Mutations in an antibody against a DUF6950 domain-containing protein

The target is a DUF6950 domain-containing protein from Ascidiaceihabitans; the sequence may be one domain of it.

Target sequence: MTFTRLPDWRKHLLAYLQQTARTPFEEGLNDCALFVAGGVLAMTGHDFAAPYRGQYSTTVGGMRLLRDNGFADHIALAKSHLPTKPLAFANVGDAAVMPSSDGPALGIVQGPNVYVLAPSGLAHLPLTNATEILGV

Starting antibody, heavy then light variable domain, each numbered sequentially: VH: QVQLQESGPGLVKPSETLSLTCTVSGYSISSDVVLNWIRQPFGKGLEWMGYIYLSGTTDFNPSLKNRVTISRDTSKNQFSLKLSSVTAADTAVYYCARYSAGQGIAYWGQGTTVTVSS VL: DIQMTQSPSSLSASVGDRVTITCRASQDLSDFVNWYQQKPGKAPKLLIYYSDSLESGVPSRFSGSGSGTDYTFTISSLQPEDIATYFCQQSVYYPATFGGGTKLEIK

Co-folded model of the target and the binder:
């Protein structure tokens, strides 16, 4: 693990999720690619997406920026910072790779559910949908 | 109301395979659960043996040296444990259990005692 | 494997006493510690999860606290029905591990 959780990480994560639920979806600021990085920032104080935040305004622009920095997608970026762990050891605050019709997405584990950020807002899906867990 | 119940032979000879079944009621095992086997040698602490996830993915305690297999039969709402090459050290109470991420193990079977003896 | 060092291994106390049991982990567990009660001949029962969250239906005299490597389980006022063995548990690191247990008896 590259990062250590803050003593009050539970409070910070809850506040982040509540704020995200109220914040409009916006590419480059509050989008599915930045969602997990924002959670990690709230829990640890470190933002592995800092080079990308605010640097694009379209999906294509964000993908190009990732590829220019050597990452195929936002999941590859997250995996470069967060270790893989067994599915059964998923804990609140860990990241989950979730299948979707638009390709794999990242979410934040919250018990039996995983929160994901989509253009329609913050949604939750069963943890059992996850294909990988990344430890925070 | 979720219930788990272990079943199988209570006596197993050394070097043979211990085989247990957990029957689940009140909930479908084809749903969102992580199903575990846990054992407790007599007068000792609990030892996690392994799990099976809804996808069929399994993981096992390395201390069991690949002697463990866990499988499921969703049509019977059951999951099973096989422990090969047993010795007296495998004498224990065996529990099946349901885990929920971030909430620990809230549902346990009653336990079944397995004795390994000639 | 993560060592969960539980102390004391046994304890006698009177009804109404405050009882404290500790677990020390060999690594930081980020508050992911569970506490179980096991009565003789019965399966364990989950009391506390996530270090300090009370499982549904568990009396409020039971509580948990701690962070990092040091975790504490407390019974604020011991009752006769609390005779049991108590275990801590972690499932952050593979494989999941339990503490050695604390046998609690009433004087």
């Amino acid at each position: 693990m590259t990062f250590t959780r803050l003593p009050d990480w539970r409070k910070h994560l809850l506040a982040y999720l509540q704020q995200t639920a109220r914040t409009p979806f916006e590419e480059g600021l509050n989008d599915c690619a930045l969602f997990v990085a924002g959670g990690v920032l709230a829990m640890t104080g470190h933002d592995f997406a800092a080079p990308y935040r605010g640097q694009y305004s379209t999906t294509v622009g964000g993908m190009r920026l990732l590829r220019d920095n050597g990452f195929a997608d936002h999941i590859a970026l997250a995996k470069s910072h967060l270790p893989t762990k067994p599915l059964a050891f998923a804990n609140v605050g860990d990241a989950a790779v979730m299948p979707s019709s638009d390709g794999p997405a990242l979410g934040i584990v919250q018990g039996p559910n995983v929160y994901v950020l989509a253009p329609s807002g913050l949604a939750h899906l069963p943890l059992t949908n996850a294909t990988e867990i990344l430890g925070v | 109301q979720v219930q788990l119940q272990e079943s199988g032979p209570g006596l197993v000879k050394p070097s043979e395979t211990l085989s247990l079944t957990c029957t689940v009621s009140g909930y479908s095992i084809s749903s969102d659960v992580v199903l575990n086997w846990i054992r407790q040698p007599f007068g000792k602490g609990l030892e996690w043996m392994g799990y099976i996830y809804l996808s069929g993915t399994t993981d096992f305690n390395p201390s069991l040296k690949n002697r463990v297999t866990i499988s499921r039969d969703t049509s019977k709402n059951q999951f099973s444990l096989k422990l090969s090459s047993v010795t007296a050290a495998d004498t224990a109470v065996y529990y099946c259990a349901r885990y929920s991420a971030g909430q620990g193990i809230a549902y346990w079977g009653q336990g079944t005692t397995v004795t390994v003896s000639s | 494997d993560i060592q969960m060092t539980q102390s004391p291994s046994s304890l006698s106390a009177s009804v109404g006493d405050r009882v404290t049991i500790t677990c020390r982990a060999s690594q930081d567990l980020s508050d992911f510690v569970n506490w179980y009660q096991q009565k003789p001949g019965k399966a364990p029962k989950l009391l506390i999860y996530y270090s300090d969250s009370l499982e549904s239906g568990v009396p409020s005299r039971f509580s948990g606290s701690g962070s990092g490597t040091d975790y504490t389980f407390t019974i604020s006022s011991l009752q006769p029905e609390d005779i049991a063995t108590y275990f801590c548990q972690q499932s952050v690191y593979y494989p999941a591990t339990f503490g050695g247990g604390t046998k609690l008896e009433i004087k």

Every structure and every binding result described here was computed by a model; none was measured in a laboratory.

The first variant paired two heavy-chain mutations, D32N in CDR-H1 and L54I in CDR-H2. Computed for the pair: weaker binding to the target. In the starting antibody, heavy Asp32 and heavy Leu54 both rested against target Thr128. With Asn32 and Ile54 in their places, the model could not settle on a reliable placement, so neither contact could be confirmed. D32N removed a negative charge and L54I changed the shape of a greasy side chain, but the two were not tested apart. The starting antibody remained the working design.

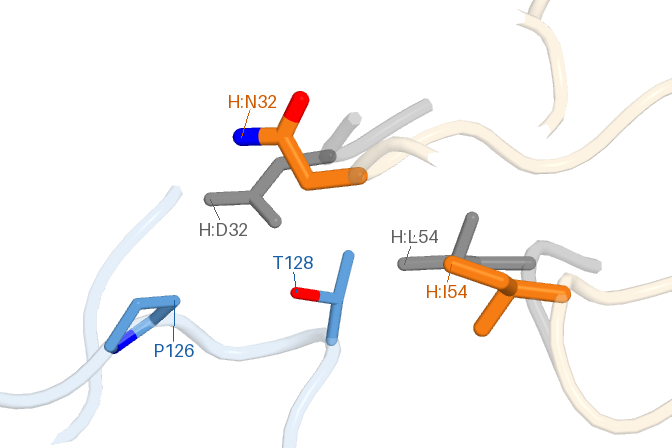
Close-up of heavy D32N and L54I near target Pro126 and Thr128, with the old side chains in gray, the new ones in orange and the target's residues in blue. Dashes in these pictures mark polar contacts in a single prediction; some don't hold up in repeat predictions, and the text doesn't count them.

The light-chain mutation D31E, in CDR-L1, was made alone. The D31E variant was predicted to bind far more weakly than the working design. Light Asp31 had formed a salt bridge with target Arg10 and lain against it. Glutamate carries the same negative charge, yet the model found no dependable pose for it. Since charge was conserved, the likely culprit is the longer side chain, which may not fit where aspartate did. Asp31 was kept.

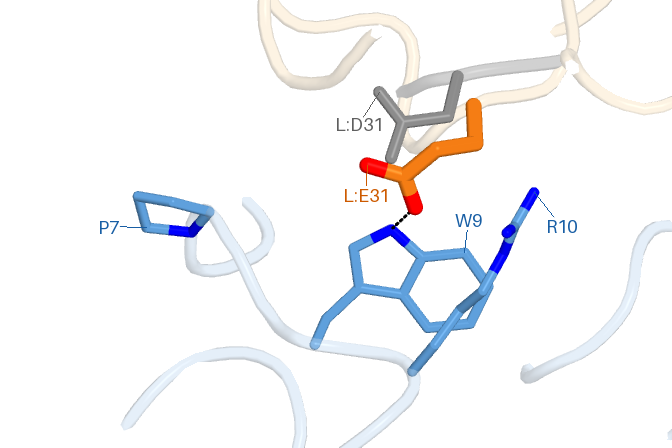
Close-up of light D31E with target Pro7, Trp9 and Arg10.

Next came the heavy-chain mutation Y99R, in CDR-H3. Predicted for Y99R against the working design: worse. Heavy Tyr99 had made only marginal contact with target Ala88, Ala90 and Asn91. Arginine exchanged that aromatic ring for a long, positively charged chain, and no trustworthy arrangement at the interface emerged. So slight a set of original contacts does not explain the loss. Tyr99 stayed.

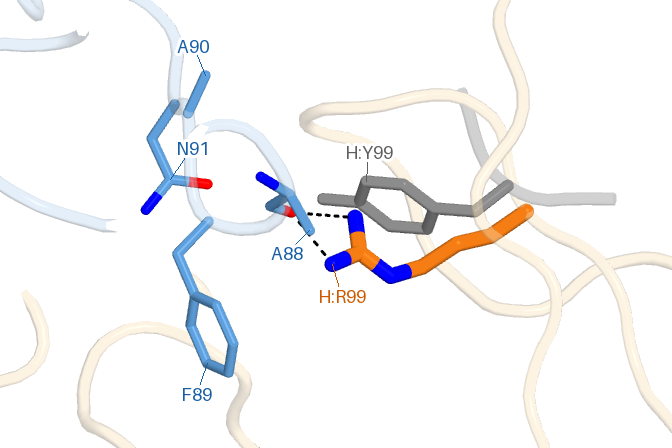
Close-up of heavy Y99R with target Ala88, Phe89, Ala90 and Asn91.

Another variant joined heavy Y99D, in CDR-H3, to light A96L, in CDR-L3. Computed for the two together: much weaker binding to the target. Heavy Tyr99 was again the residue grazing Ala88, Ala90 and Asn91, while light Ala96 sat directly against target Phe89. Neither Asp99 nor Leu96 could be placed with confidence. Leucine is bulkier than alanine and may have crowded Phe89, but the aspartate could equally have been at fault. Neither mutation was carried forward.

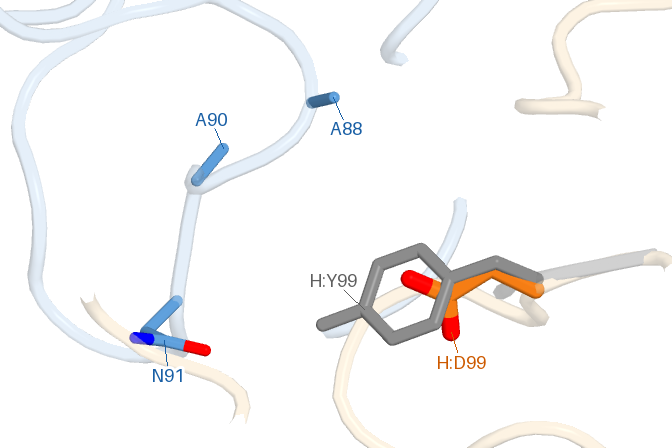
Heavy Y99D laid onto the earlier design's pose, with target Ala88, Ala90 and Asn91.

The light-chain mutation Y93D, in CDR-L3, was tested by itself. The Y93D variant was expected to bind about as well as the working design. Light Tyr93 had only skimmed target Phe89, and Asp93 did the same. Nearby, the backbone of light Val92 gained a hydrogen bond to target Lys85, while light Ser91 lost its packing against Phe89. A large aromatic residue could become a small acidic one at little predicted cost, which suggests that this side chain contributed little. Tyr93 was retained.

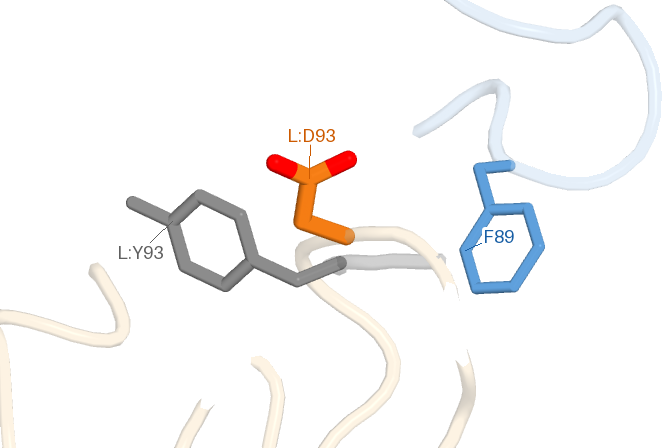
Close-up of light Y93D with target Phe89.

Heavy S55T, in CDR-H2, and light Y93E, in CDR-L3, were then combined. Predicted for this pair against the working design: better. The contacts do not show why. Heavy residue 55 had no steady partner on the target as serine or as threonine, and light Glu93 touched Phe89 as lightly as Tyr93 had. Heavy Trp48, a framework residue, and light Ser91 even lost their packing on Phe89. The gain cannot be assigned to either mutation. Both Thr55 and Glu93 entered the working design.

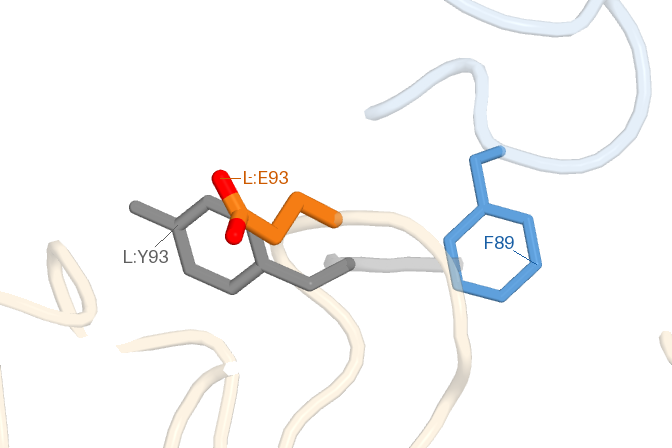
Close-up of light Y93E with target Phe89.

Two light-chain mutations followed together, F32Y in CDR-L1 and Y50K in CDR-L2. Computed for F32Y with Y50K: far weaker binding to the target. Light Phe32 had packed against target Arg5, Trp9 and Asn91. Light Tyr50 had packed on Trp9 and Arg10, with its backbone hydrogen-bonded to Arg10. No confident placement survived for either new residue. Lysine brought a positive charge close to the positively charged Arg10, where repulsion is a reasonable suspicion, though the added hydroxyl at position 32 may also have mattered. Phe32 and Tyr50 were kept.

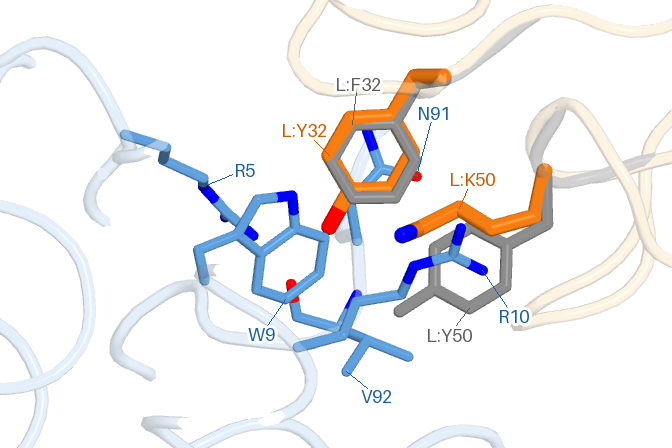
Light F32Y and Y50K laid onto the earlier design's pose, with target Arg5, Trp9, Arg10, Asn91 and Val92.

The heavy-chain mutation G102T, in CDR-H3, was made alone. The G102T variant was predicted to bind much more weakly than the working design. Heavy Gly102 had done little more than brush target Asn91, and the model could not position Thr102 convincingly. Threonine is larger than glycine and may have fitted poorly in this version of the loop. Gly102 stayed.

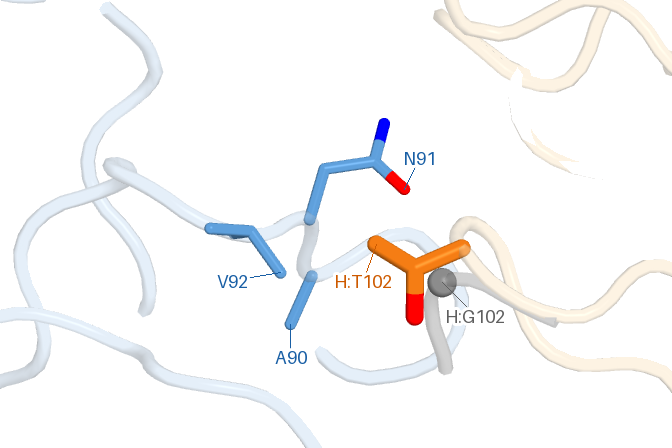
Heavy G102T laid onto the earlier design's pose, with target Ala90, Asn91 and Val92.

The light-chain mutation Y94P, in CDR-L3, was also single. Predicted for Y94P against the working design: better. Light Tyr94 had packed on target Pro86 and Phe89, and Pro94 held on to both partners. Proline is compact, nonpolar and more rigid than tyrosine, so it may have kept the useful contact with less flexibility to restrain. Pro94 joined the working design.

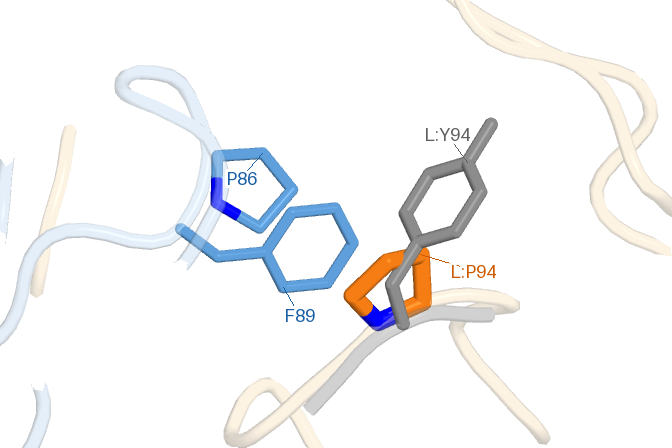
Close-up of light Y94P with target Pro86 and Phe89.

Heavy A101L, in CDR-H3, was paired with light S30Q, in CDR-L1. Computed for the two together: tighter binding to the target. Heavy Ala101 had made faint contact with target Ala90 and Leu127; Leu101 packed properly against Ala88 and Leu127. Light Ser30 had lain on Arg5, and Gln30 kept that contact while its side chain added a hydrogen bond to the backbone of Val136. Light Phe32 lost its contact with Arg5. Leucine's larger nonpolar surface offers a plausible reason for some of the gain, but this variant alone could not divide the credit. Both mutations were carried forward.

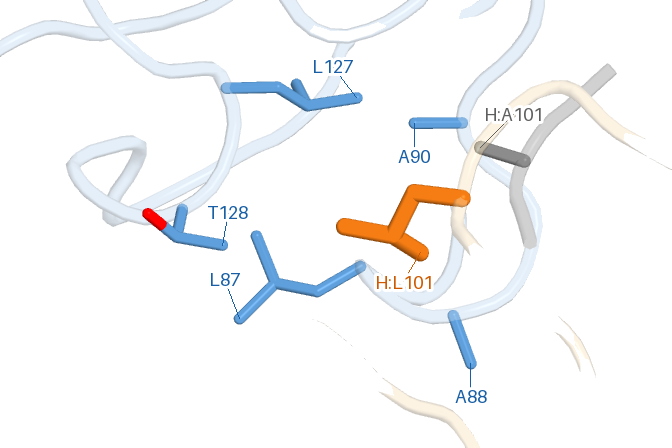
Close-up of heavy A101L with target Leu87, Ala88, Ala90, Leu127 and Thr128.

Heavy Y99R and heavy G102T, both in CDR-H3, were now introduced together. The double variant was expected to bind more strongly than the working design. Tyr99 had touched Ala88 and Asn91 only slightly, whereas the side chain of Arg99 hydrogen-bonded to the backbone of Ala88. Gly102 had little contact with Ala90; Thr102 packed on Asn91 and Gly111. Heavy Asp32 also regained its packing on Thr128. Each mutation had been predicted to be harmful alone, but in earlier versions of the antibody. The pairing, the changed surroundings such as Leu101, or both could account for the reversal. Arg99 and Thr102 were adopted.

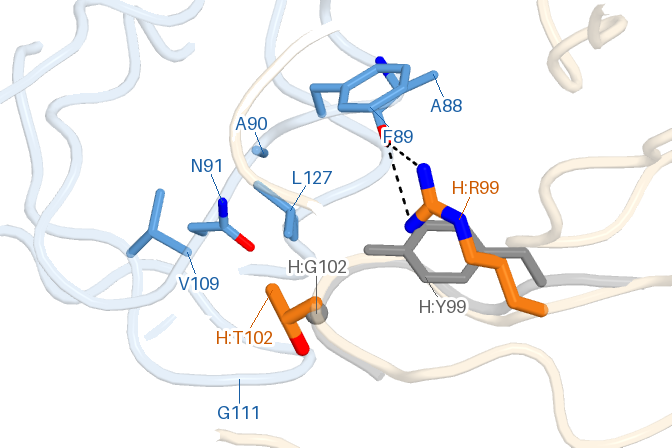
Close-up of heavy Y99R and G102T with target Ala88, Phe89, Ala90, Asn91, Val109, Gly111 and Leu127.

The light-chain mutation Q30S, in CDR-L1, restored the starting residue at that position. Predicted for Q30S against the working design: equivalent. Gln30 had packed on Arg5 and hydrogen-bonded through its side chain to the backbone of Val136. Ser30 still packed on Arg5, and its own backbone bonded to Trp9 instead. Light Phe32 lost its packing on Val92. One polar contact seems to have stood in for another. Gln30 was kept.

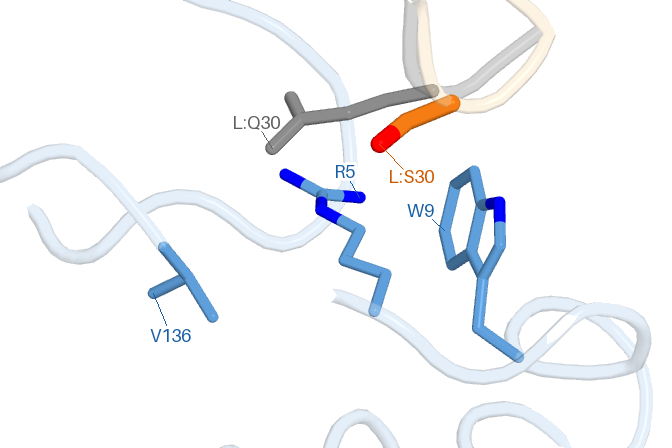
Close-up of light Q30S with target Arg5, Trp9 and Val136.

Light Q30S was next combined with light S91G, in CDR-L3. Computed for this pair: essentially unaltered binding to the target. Ser30 made the same exchange of hydrogen bonds as before. At position 91, the backbone hydrogen bond to target Asn91 persisted in glycine, as might be expected of a bond that does not use the serine side chain. Light Asp31 lost its packing on Arg10. Neither mutation was adopted.

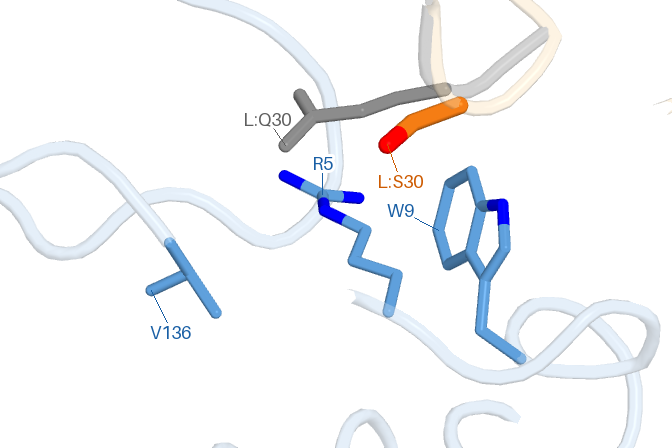
Close-up of light Q30S with target Arg5, Trp9 and Val136.

Light Q30S was also joined to light V92K, in CDR-L3. The pair was predicted to bind on par with the working design. Ser30 again packed on Arg5 and bonded through its backbone to Trp9. The backbone of light Val92 had hydrogen-bonded to target Lys85; that of Lys92 reached both Lys85 and Asn91. Heavy Trp48 regained Phe89, while light Phe32 lost Val92. These shifts may have offset one another. The working design did not change.

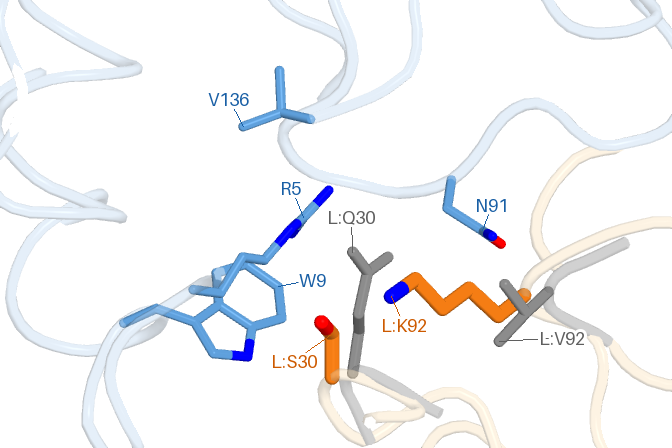
Close-up of light Q30S and V92K with target Arg5, Trp9, Asn91 and Val136.

Light V92K was then examined without Q30S. Predicted for V92K against the working design: equivalent. The backbone hydrogen bond to target Lys85 remained, heavy Trp48 again packed on Phe89, and light Asp31 lost a hydrogen bond to Trp9. Because the backbone makes the bond at position 92, the side chain appears to have had little influence. Val92 stayed.

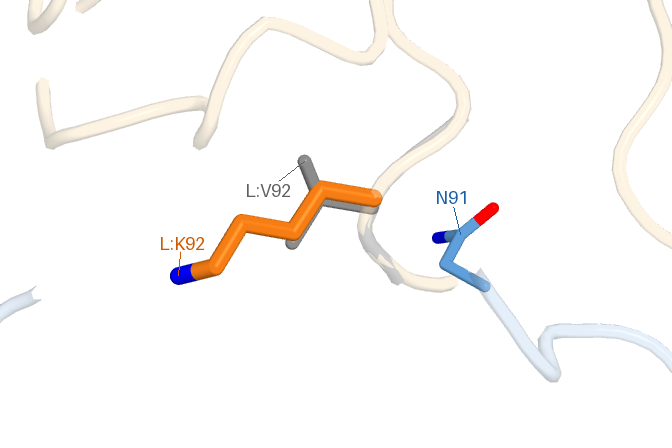
Close-up of light V92K with target Asn91.

The best design overall was therefore the one carrying heavy S55T, Y99R, A101L and G102T with light S30Q, Y93E and Y94P. It was predicted to bind far better than the starting antibody.

Final antibody, heavy then light variable domain: VH: QVQLQESGPGLVKPSETLSLTCTVSGYSISSDVVLNWIRQPFGKGLEWMGYIYLTGTTDFNPSLKNRVTISRDTSKNQFSLKLSSVTAADTAVYYCARRSLTQGIAYWGQGTTVTVSS VL: DIQMTQSPSSLSASVGDRVTITCRASQDLQDFVNWYQQKPGKAPKLLIYYSDSLESGVPSRFSGSGSGTDYTFTISSLQPEDIATYFCQQSVEPPATFGGGTKLEIK

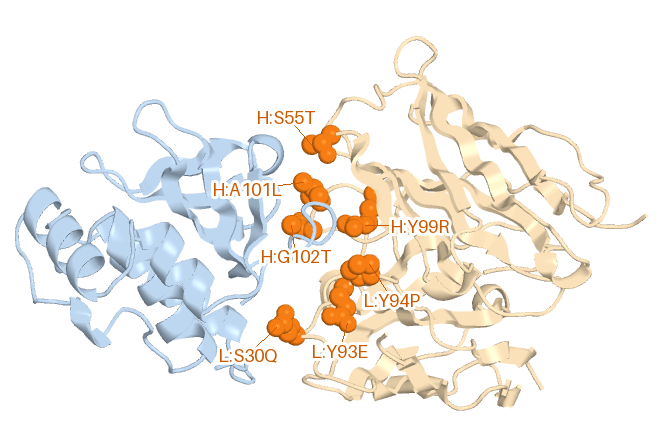
The whole final complex, with the target in pale blue, the antibody in pale orange and the side chains that differ from the start shown as orange spheres.

For this target, the predictions favored a light chain that holds Arg10 with a short acidic residue at position 31, where even glutamate did badly. Light Asp52 also formed a salt bridge with Arg10, though it was never varied. Aromatic residues at light positions 32 and 50 covered Trp9 and its neighbors; replacing both together, with a lysine at 50, was predicted to be very costly. Against Pro86 and Phe89, compact proline was favored at light 94. Small alanine sat against Phe89 at light 96, and leucine there is doubtful, having been tried only alongside another mutation.

On the heavy chain, the modelled interface had Asp32 and Leu54 against Thr128, and a nonpolar leucine at 101 against Ala88 and Leu127. Arginine at 99 and threonine at 102 were favored together in the later design, but each was disfavored alone earlier, so they are best treated as a pair that depends on its surroundings. Light positions 30, 91 and 92 tolerated the changes tried, the last two keeping their backbone hydrogen bonds. The benefit seen with heavy Thr55 and light Glu93 remains unexplained and shared between them.